# Mutations in an antibody Fv directed at prophage integrase IntA

Target, prophage integrase IntA from Gammaproteobacteria: MGARATRLSDLKIKAAKPKDKDYTLTDGDGLQLRVRTNGSRLWNFNYIHPVTKKRINMGLGTFPELSLAHARKRTVEARELVAQGLGPKEQRDADRPAKKAATEHTFQNLATD

Starting antibody Fv: VH: QVQLVQSGAEVKKPGSSVKVSCKASGGSLGVGPVSWVRQAPGQGLEWMGWIFTTLGTANYAQKFQGRVIITADESSNTAYMELNSLKSEDTAVYYCAKRSKPLSGGDSGNNTLILAIWGQGTMVTVSS VL: DIVLTQTPLSLPVSLGDQASISCRSSQSVVNSNGNNMLHWYLQKPGQSPKLLIYKASNRFSGVPDRFSGSGSGTDFTLKISRVEAEDLGVYFCSQTAQNGRLTFGAGTKLELK

The site centers on a helical stretch of IntA, from Lys73 to Gln84. The antibody's CDR-H1 and CDR-H2 loops surround target Glu77 with hydrogen bonds, aromatic side chains cover target Leu81, and CDR-H3 forms a salt bridge with target Glu80.

Antibody residues are marked HC (heavy chain) or LC (light chain) and numbered sequentially along each chain, not by an antibody scheme. Unmarked residues belong to the target. Each design is built from and compared with the reference, the best design so far. All structures and binding effects are computed, not measured.

## 1. LC N99G

The LC N99G variant shows essentially unchanged predicted binding. LC Asn99 in CDR-L3 only grazes Gln84, Gly85 and Leu86, and glycine stays loosely near Gln84 and Leu86, so the side chain appears to contribute little. A hydrogen bond from HC Thr54 to Glu77 also disappears, without evident cost. The starting design remains the reference.

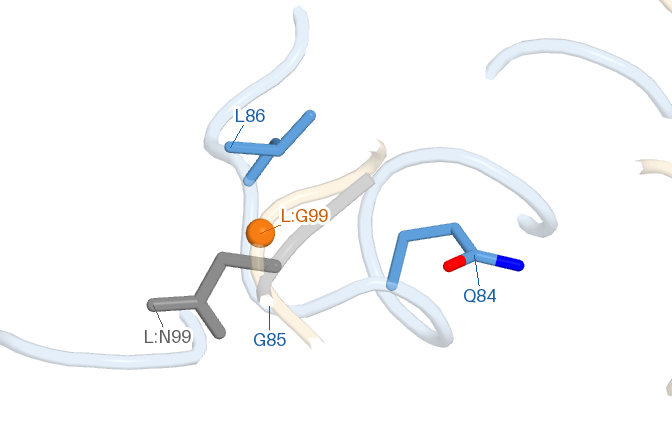
LC N99G beside Gln84, Gly85 and Leu86, with the old side chain in gray, the new one in orange and target residues in blue. These views use one predicted model apiece and draw its polar contacts as dashes; the discussion ignores those that don't recur across predictions.

## 2. HC T57I

Consider HC T57I, which is predicted to improve binding. HC Thr57 in CDR-H2 rests against Gln91, whereas isoleucine also reaches Leu81 and Arg92. Isoleucine keeps threonine's branched shape but offers more nonpolar surface, which probably suits the leucine and the aliphatic stems of its polar neighbors. Nearby, HC Thr53 gains a backbone hydrogen bond to Glu77, and HC Thr54 loses its packing against Arg74. This design becomes the reference.

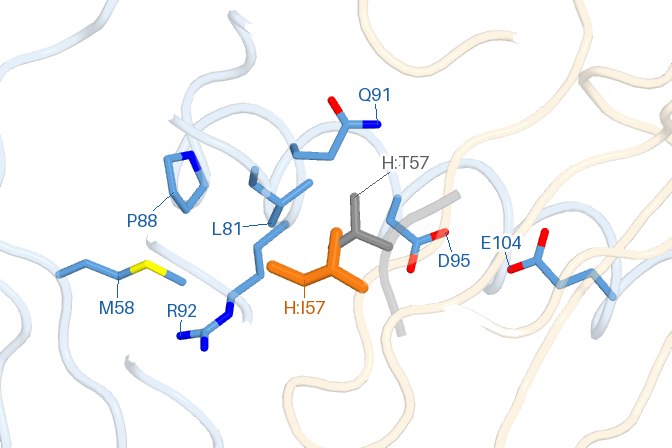
HC T57I among target residues including Leu81, Gln91 and Arg92.

## 3. HC T54P

Per the model, binding after HC T54P falls far below the reference. HC Thr54 lies against Lys73 and Glu77, makes backbone hydrogen bonds to Arg74 and Glu77, and also bonds to Glu77 through its side chain. Proline has neither a hydroxyl nor a backbone NH, so it plausibly dismantles this network, although the variant cannot be placed reliably on the target. The mutation is dropped.

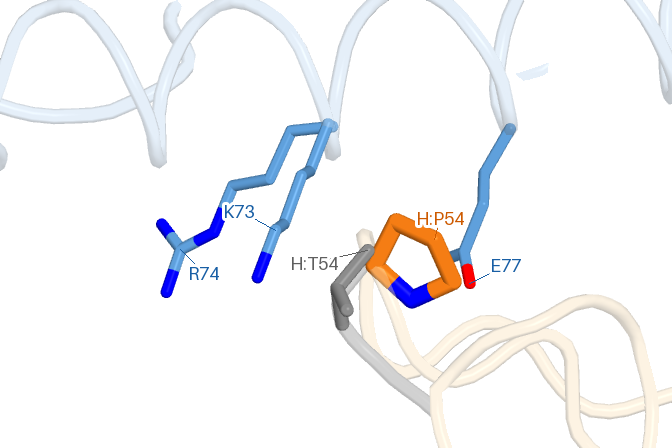
HC T54P laid onto the earlier design's pose, with Lys73, Arg74 and Glu77.

## 4. HC G56N

For HC G56N, the computed effect on binding is negligible. Glycine and asparagine make the same backbone hydrogen bond to Lys99, an interaction that needs no particular side chain. The reference stands.

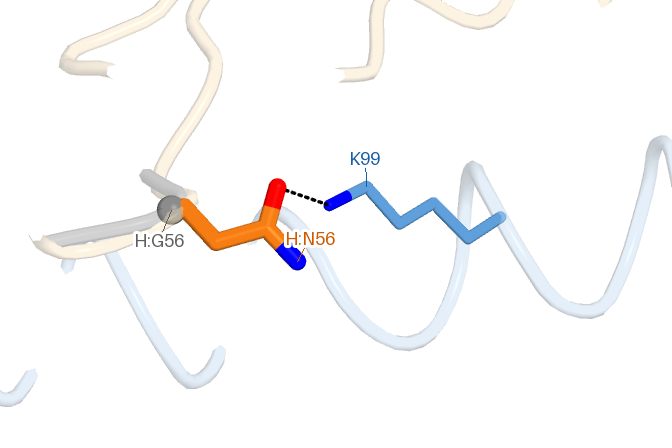
HC G56N next to Lys99.

## 5. HC I57Y

HC I57Y is a predicted regression from the reference. Tyrosine keeps the contact with Arg92 and reaches Met58, but gives up Leu81 and Gln91. The long, flat ring seems to fit this spot less well than a compact branched chain, so size alone is unlikely to explain isoleucine's advantage over threonine. HC Ile57 stays.

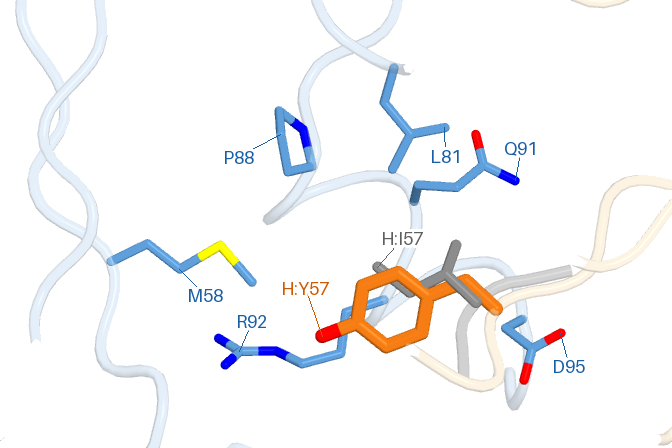
HC I57Y with Met58, Leu81, Gln91 and Arg92.

## 6. HC W50F and HC F52N

If the binder acquires HC W50F and HC F52N, the complex is expected to be far less stable. HC Trp50 covers Leu81 and Leu86, while HC Phe52 lies across Glu77, Glu80 and Leu81. The variant yields no trustworthy binding geometry. Shrinking one ring and replacing the other with an amide probably strips hydrophobic cover from Leu81, but the two effects are not separated here. Neither mutation is kept.

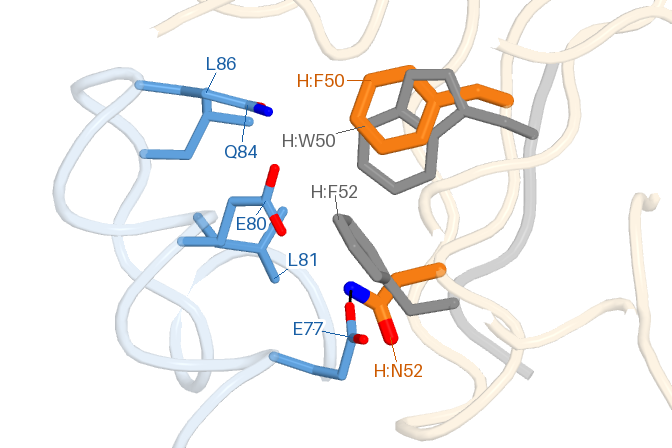
HC W50F and HC F52N with Glu77, Glu80, Leu81, Gln84 and Leu86.

## 7. LC G100Q

The LC G100Q variant shows much poorer predicted binding. LC Gly100 sits at the edge of Gln84 and Leu86. Glutamine presses against Leu86, while HC Trp50 loses that residue and HC Leu113 loses Gln84. The added side chain may crowd out these heavy-chain contacts, and the reference keeps its glycine.

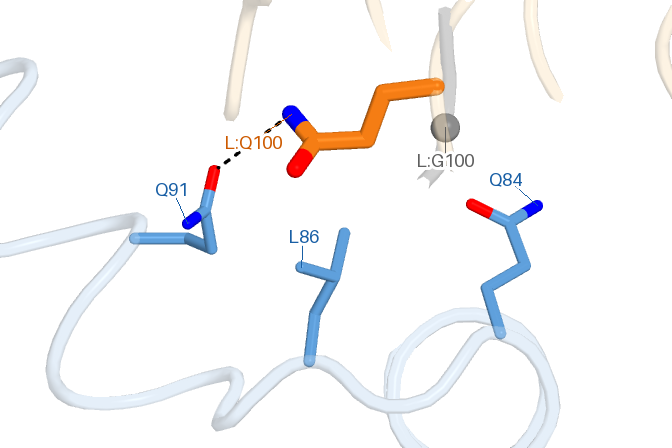
LC G100Q with Gln84, Leu86 and Gln91.

## 8. HC L113Q

Consider HC L113Q, which leaves modelled binding about where it is. HC Leu113 in CDR-H3 leans on Gln84, whereas glutamine only brushes it. This contact therefore seems minor, and its loss alone is unlikely to explain design 7. The mutation is not adopted.

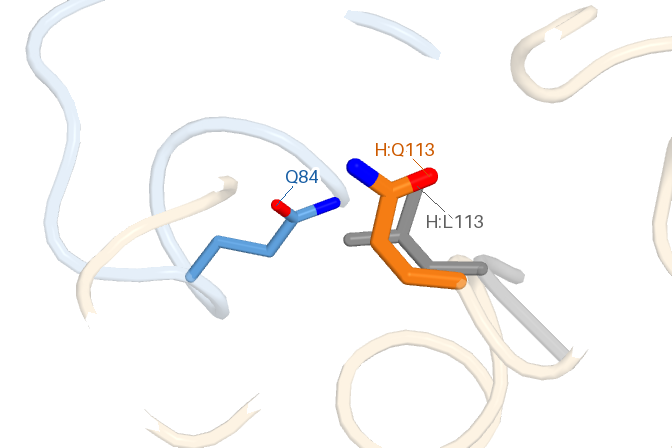
HC L113Q beside Gln84.

## 9. HC G32Y

Per the model, HC G32Y moves binding downward from the reference. HC Gly32 in CDR-H1 makes a backbone hydrogen bond to Glu77. Tyrosine loses that bond and merely skims Glu80, and the salt bridge from HC Arg99 to Glu80 breaks. HC Thr54 regains contact with Arg74, apparently too little to compensate. A ring here probably obstructs close approach to the two glutamates, and glycine is retained.

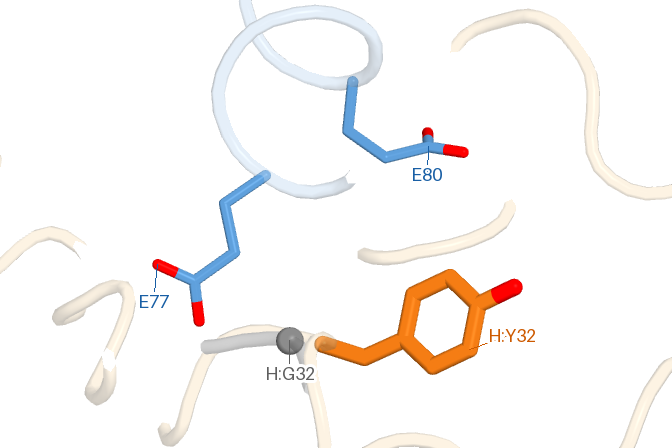
HC G32Y with Glu77 and Glu80.

## 10. HC T54D and HC L55W

For HC T54D with HC L55W, the predicted effect is strongly unfavorable. HC Asp54 forms a salt bridge with Arg74 and a hydrogen bond to His70, but places a negative charge beside Glu77, where threonine offers a hydroxyl. HC Trp55 keeps leucine's contacts with Arg74 and Ala78 and extends to Met58, Leu60 and Pro88, but no longer lies against Glu77.

The pose shifts. HC Glu74 gains a salt bridge with Lys73, while HC Gly32 and HC Thr53 lose their backbone bonds to Glu77. Disruption around Glu77 seems to outweigh the new contacts, whether charge, bulk or both cause it. The pair is discarded.

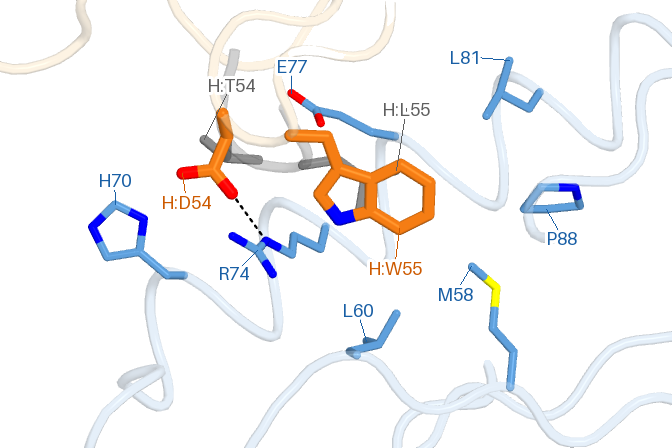
HC T54D and HC L55W with Met58, Leu60, His70, Arg74 and Glu77.

## 11. HC F52I

HC F52I is a large computed regression from the reference. The variant has no dependable placement, so its contacts are unknown. Isoleucine is still hydrophobic, which suggests that the broad, flat face of HC Phe52 is what suits the surface formed by Glu77, Glu80 and Leu81. Loss of this ring could also account for design 6. Phenylalanine stays.

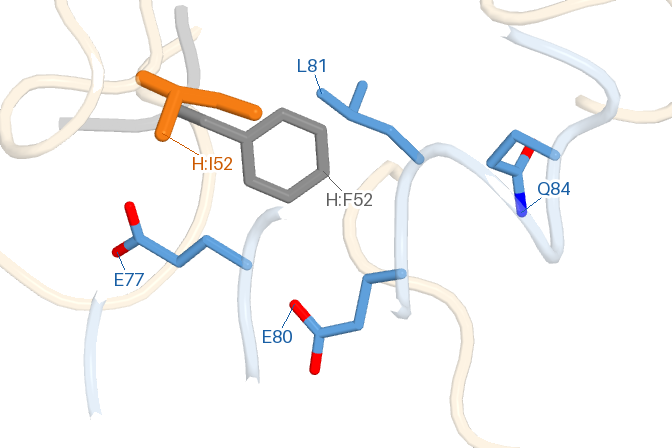
HC F52I with Glu77, Glu80, Leu81 and Gln84.

## 12. HC N110D

If the binder acquires HC N110D, the complex is predicted to be far more stable. Neither side chain at this CDR-H3 position holds a persistent contact with IntA, so contacts do not explain the gain. The negative charge might favor a useful loop conformation or attract the generally basic target from a distance, but both ideas are conjecture. This design, which also carries HC T57I, becomes the reference.

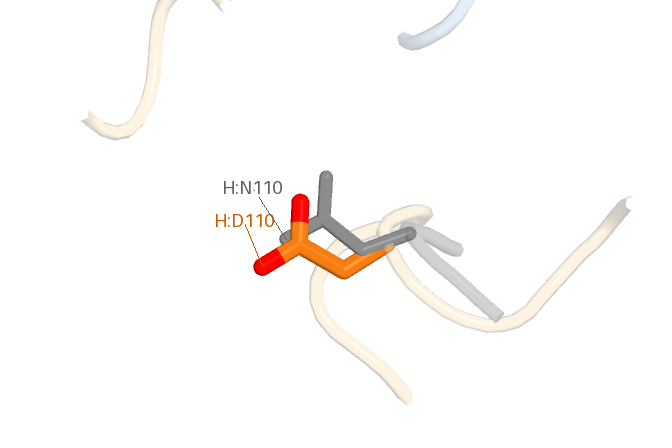
HC N110D, with no target residue close enough to be drawn.

## 13. LC N99G

On the updated reference, the LC N99G variant again shows about the same predicted binding. LC Asn99 now shares a backbone-to-backbone hydrogen bond with Gln84, which gives way to glancing contacts with Gln84 and Leu86. That bond appears dispensable, and the reference is unchanged.

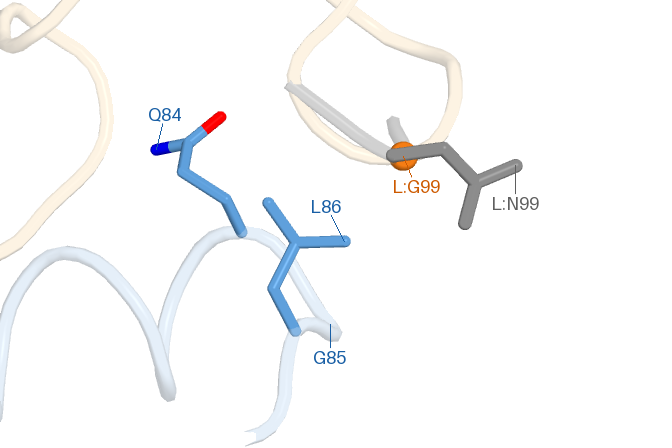
LC N99G with Gln84, Gly85 and Leu86.

## 14. HC G106P

Consider HC G106P, which is expected to leave binding largely alone. Neither residue engages the target consistently, and this part of CDR-H3 seems to tolerate proline's restricted backbone. The mutation is not carried forward.

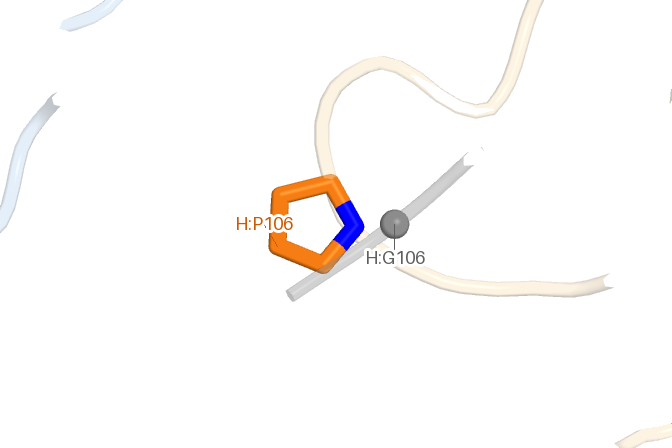
HC G106P, with no target residue near enough to show.

## 15. HC V31Y and LC G100Y

Per the model, binding after HC V31Y and LC G100Y drops steeply. HC Val31 nestles against Lys73, Val76 and Glu77, of which tyrosine keeps only Val76. LC Tyr100 settles on Leu86, as glutamine does in design 7. Backbone bonds from HC Gly32 to Glu77 and from HC Ala58 to Asp95 disappear, as does the contact of HC Ile69 with Lys99.

New interactions of HC Glu74 with Lys73 and HC Thr112 with Gln84 do not make up the difference. Design 7 casts suspicion on the light-chain mutation, while the share due to HC V31Y is unknown. Both are dropped.

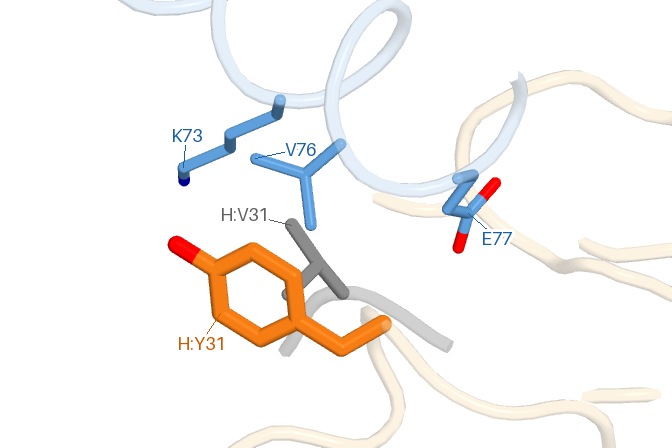
HC V31Y with Lys73, Val76 and Glu77.

## 16. HC S104G

For HC S104G, the predicted effect is roughly neutral. Neither serine nor glycine makes lasting contact with IntA, and the framework contact between HC Ile69 and Lys99 lapses without apparent penalty. The reference stands.

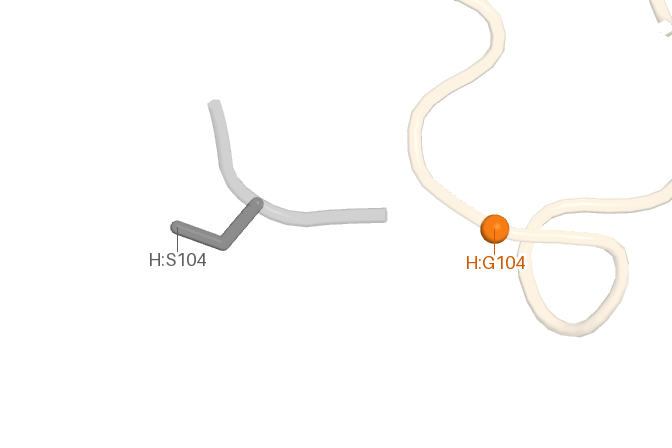
HC S104G, with the old binder laid onto the new pose and no target residue close enough to be drawn.

## 17. HC G109Y and HC T112A

HC G109Y with HC T112A is a predicted improvement on the reference. HC Gly109 makes a backbone hydrogen bond to Gln84, whereas tyrosine spreads over Val76, Arg79 and Glu80. HC Ala112 preserves threonine's contact with Glu80. Elsewhere, HC Thr53 adds a hydrogen bond to Glu77, LC Gly100 gains a backbone bond to Gln84, and HC Ile69 loses Lys99. Wider coverage of the helix is a plausible cause, but neither mutation is tested alone. Both are kept.

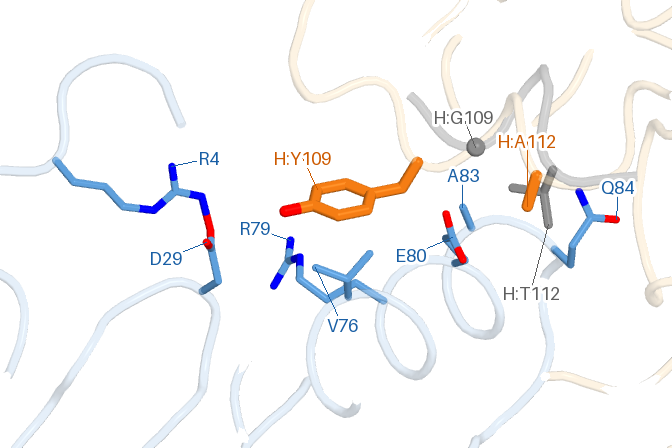
HC G109Y and HC T112A among target residues including Val76, Arg79, Glu80 and Gln84.

## The final design and what IntA favors

The best design combines HC T57I, HC G109Y, HC N110D and HC T112A, and is predicted to bind far better than the starting Fv.

Final sequence: VH: QVQLVQSGAEVKKPGSSVKVSCKASGGSLGVGPVSWVRQAPGQGLEWMGWIFTTLGIANYAQKFQGRVIITADESSNTAYMELNSLKSEDTAVYYCAKRSKPLSGGDSYDNALILAIWGQGTMVTVSS VL: DIVLTQTPLSLPVSLGDQASISCRSSQSVVNSNGNNMLHWYLQKPGQSPKLLIYKASNRFSGVPDRFSGSGSGTDFTLKISRVEAEDLGVYFCSQTAQNGRLTFGAGTKLELK

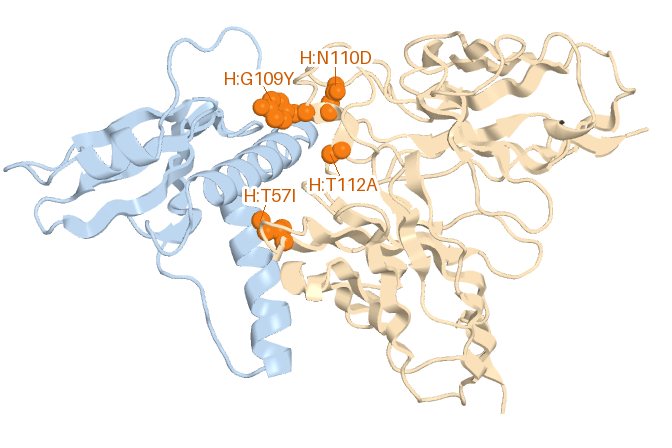
The whole final complex, with the target in pale blue, the binder in pale orange and side chains that differ from the start as orange spheres.

The predictions favor a binder that surrounds Glu77 with hydrogen bonds, here from HC Gly32, HC Thr53, HC Thr54 and the backbone of HC Leu55, and pairs Glu80 with the positive charge of HC Arg99. They also favor aromatic cover over Leu81, from HC Phe52 alongside HC Trp50, and a branched nonpolar side chain at HC position 57 against Gln91 and Arg92. In CDR-H3 they prefer HC Tyr109 together with HC Ala112, as well as HC Asp110 despite its lack of direct contact. The substitutions tried at HC positions 56, 104, 106 and 113 and LC position 99 matter little.

The predictions argue against bulky replacements for HC Gly32 or LC Gly100, removal of the HC Phe52 ring, tyrosine at HC position 57, proline at HC position 54, and HC Asp54 combined with HC Trp55. Added contacts appear to help only when the interactions around Glu77, Glu80, Leu81 and Leu86 remain largely intact.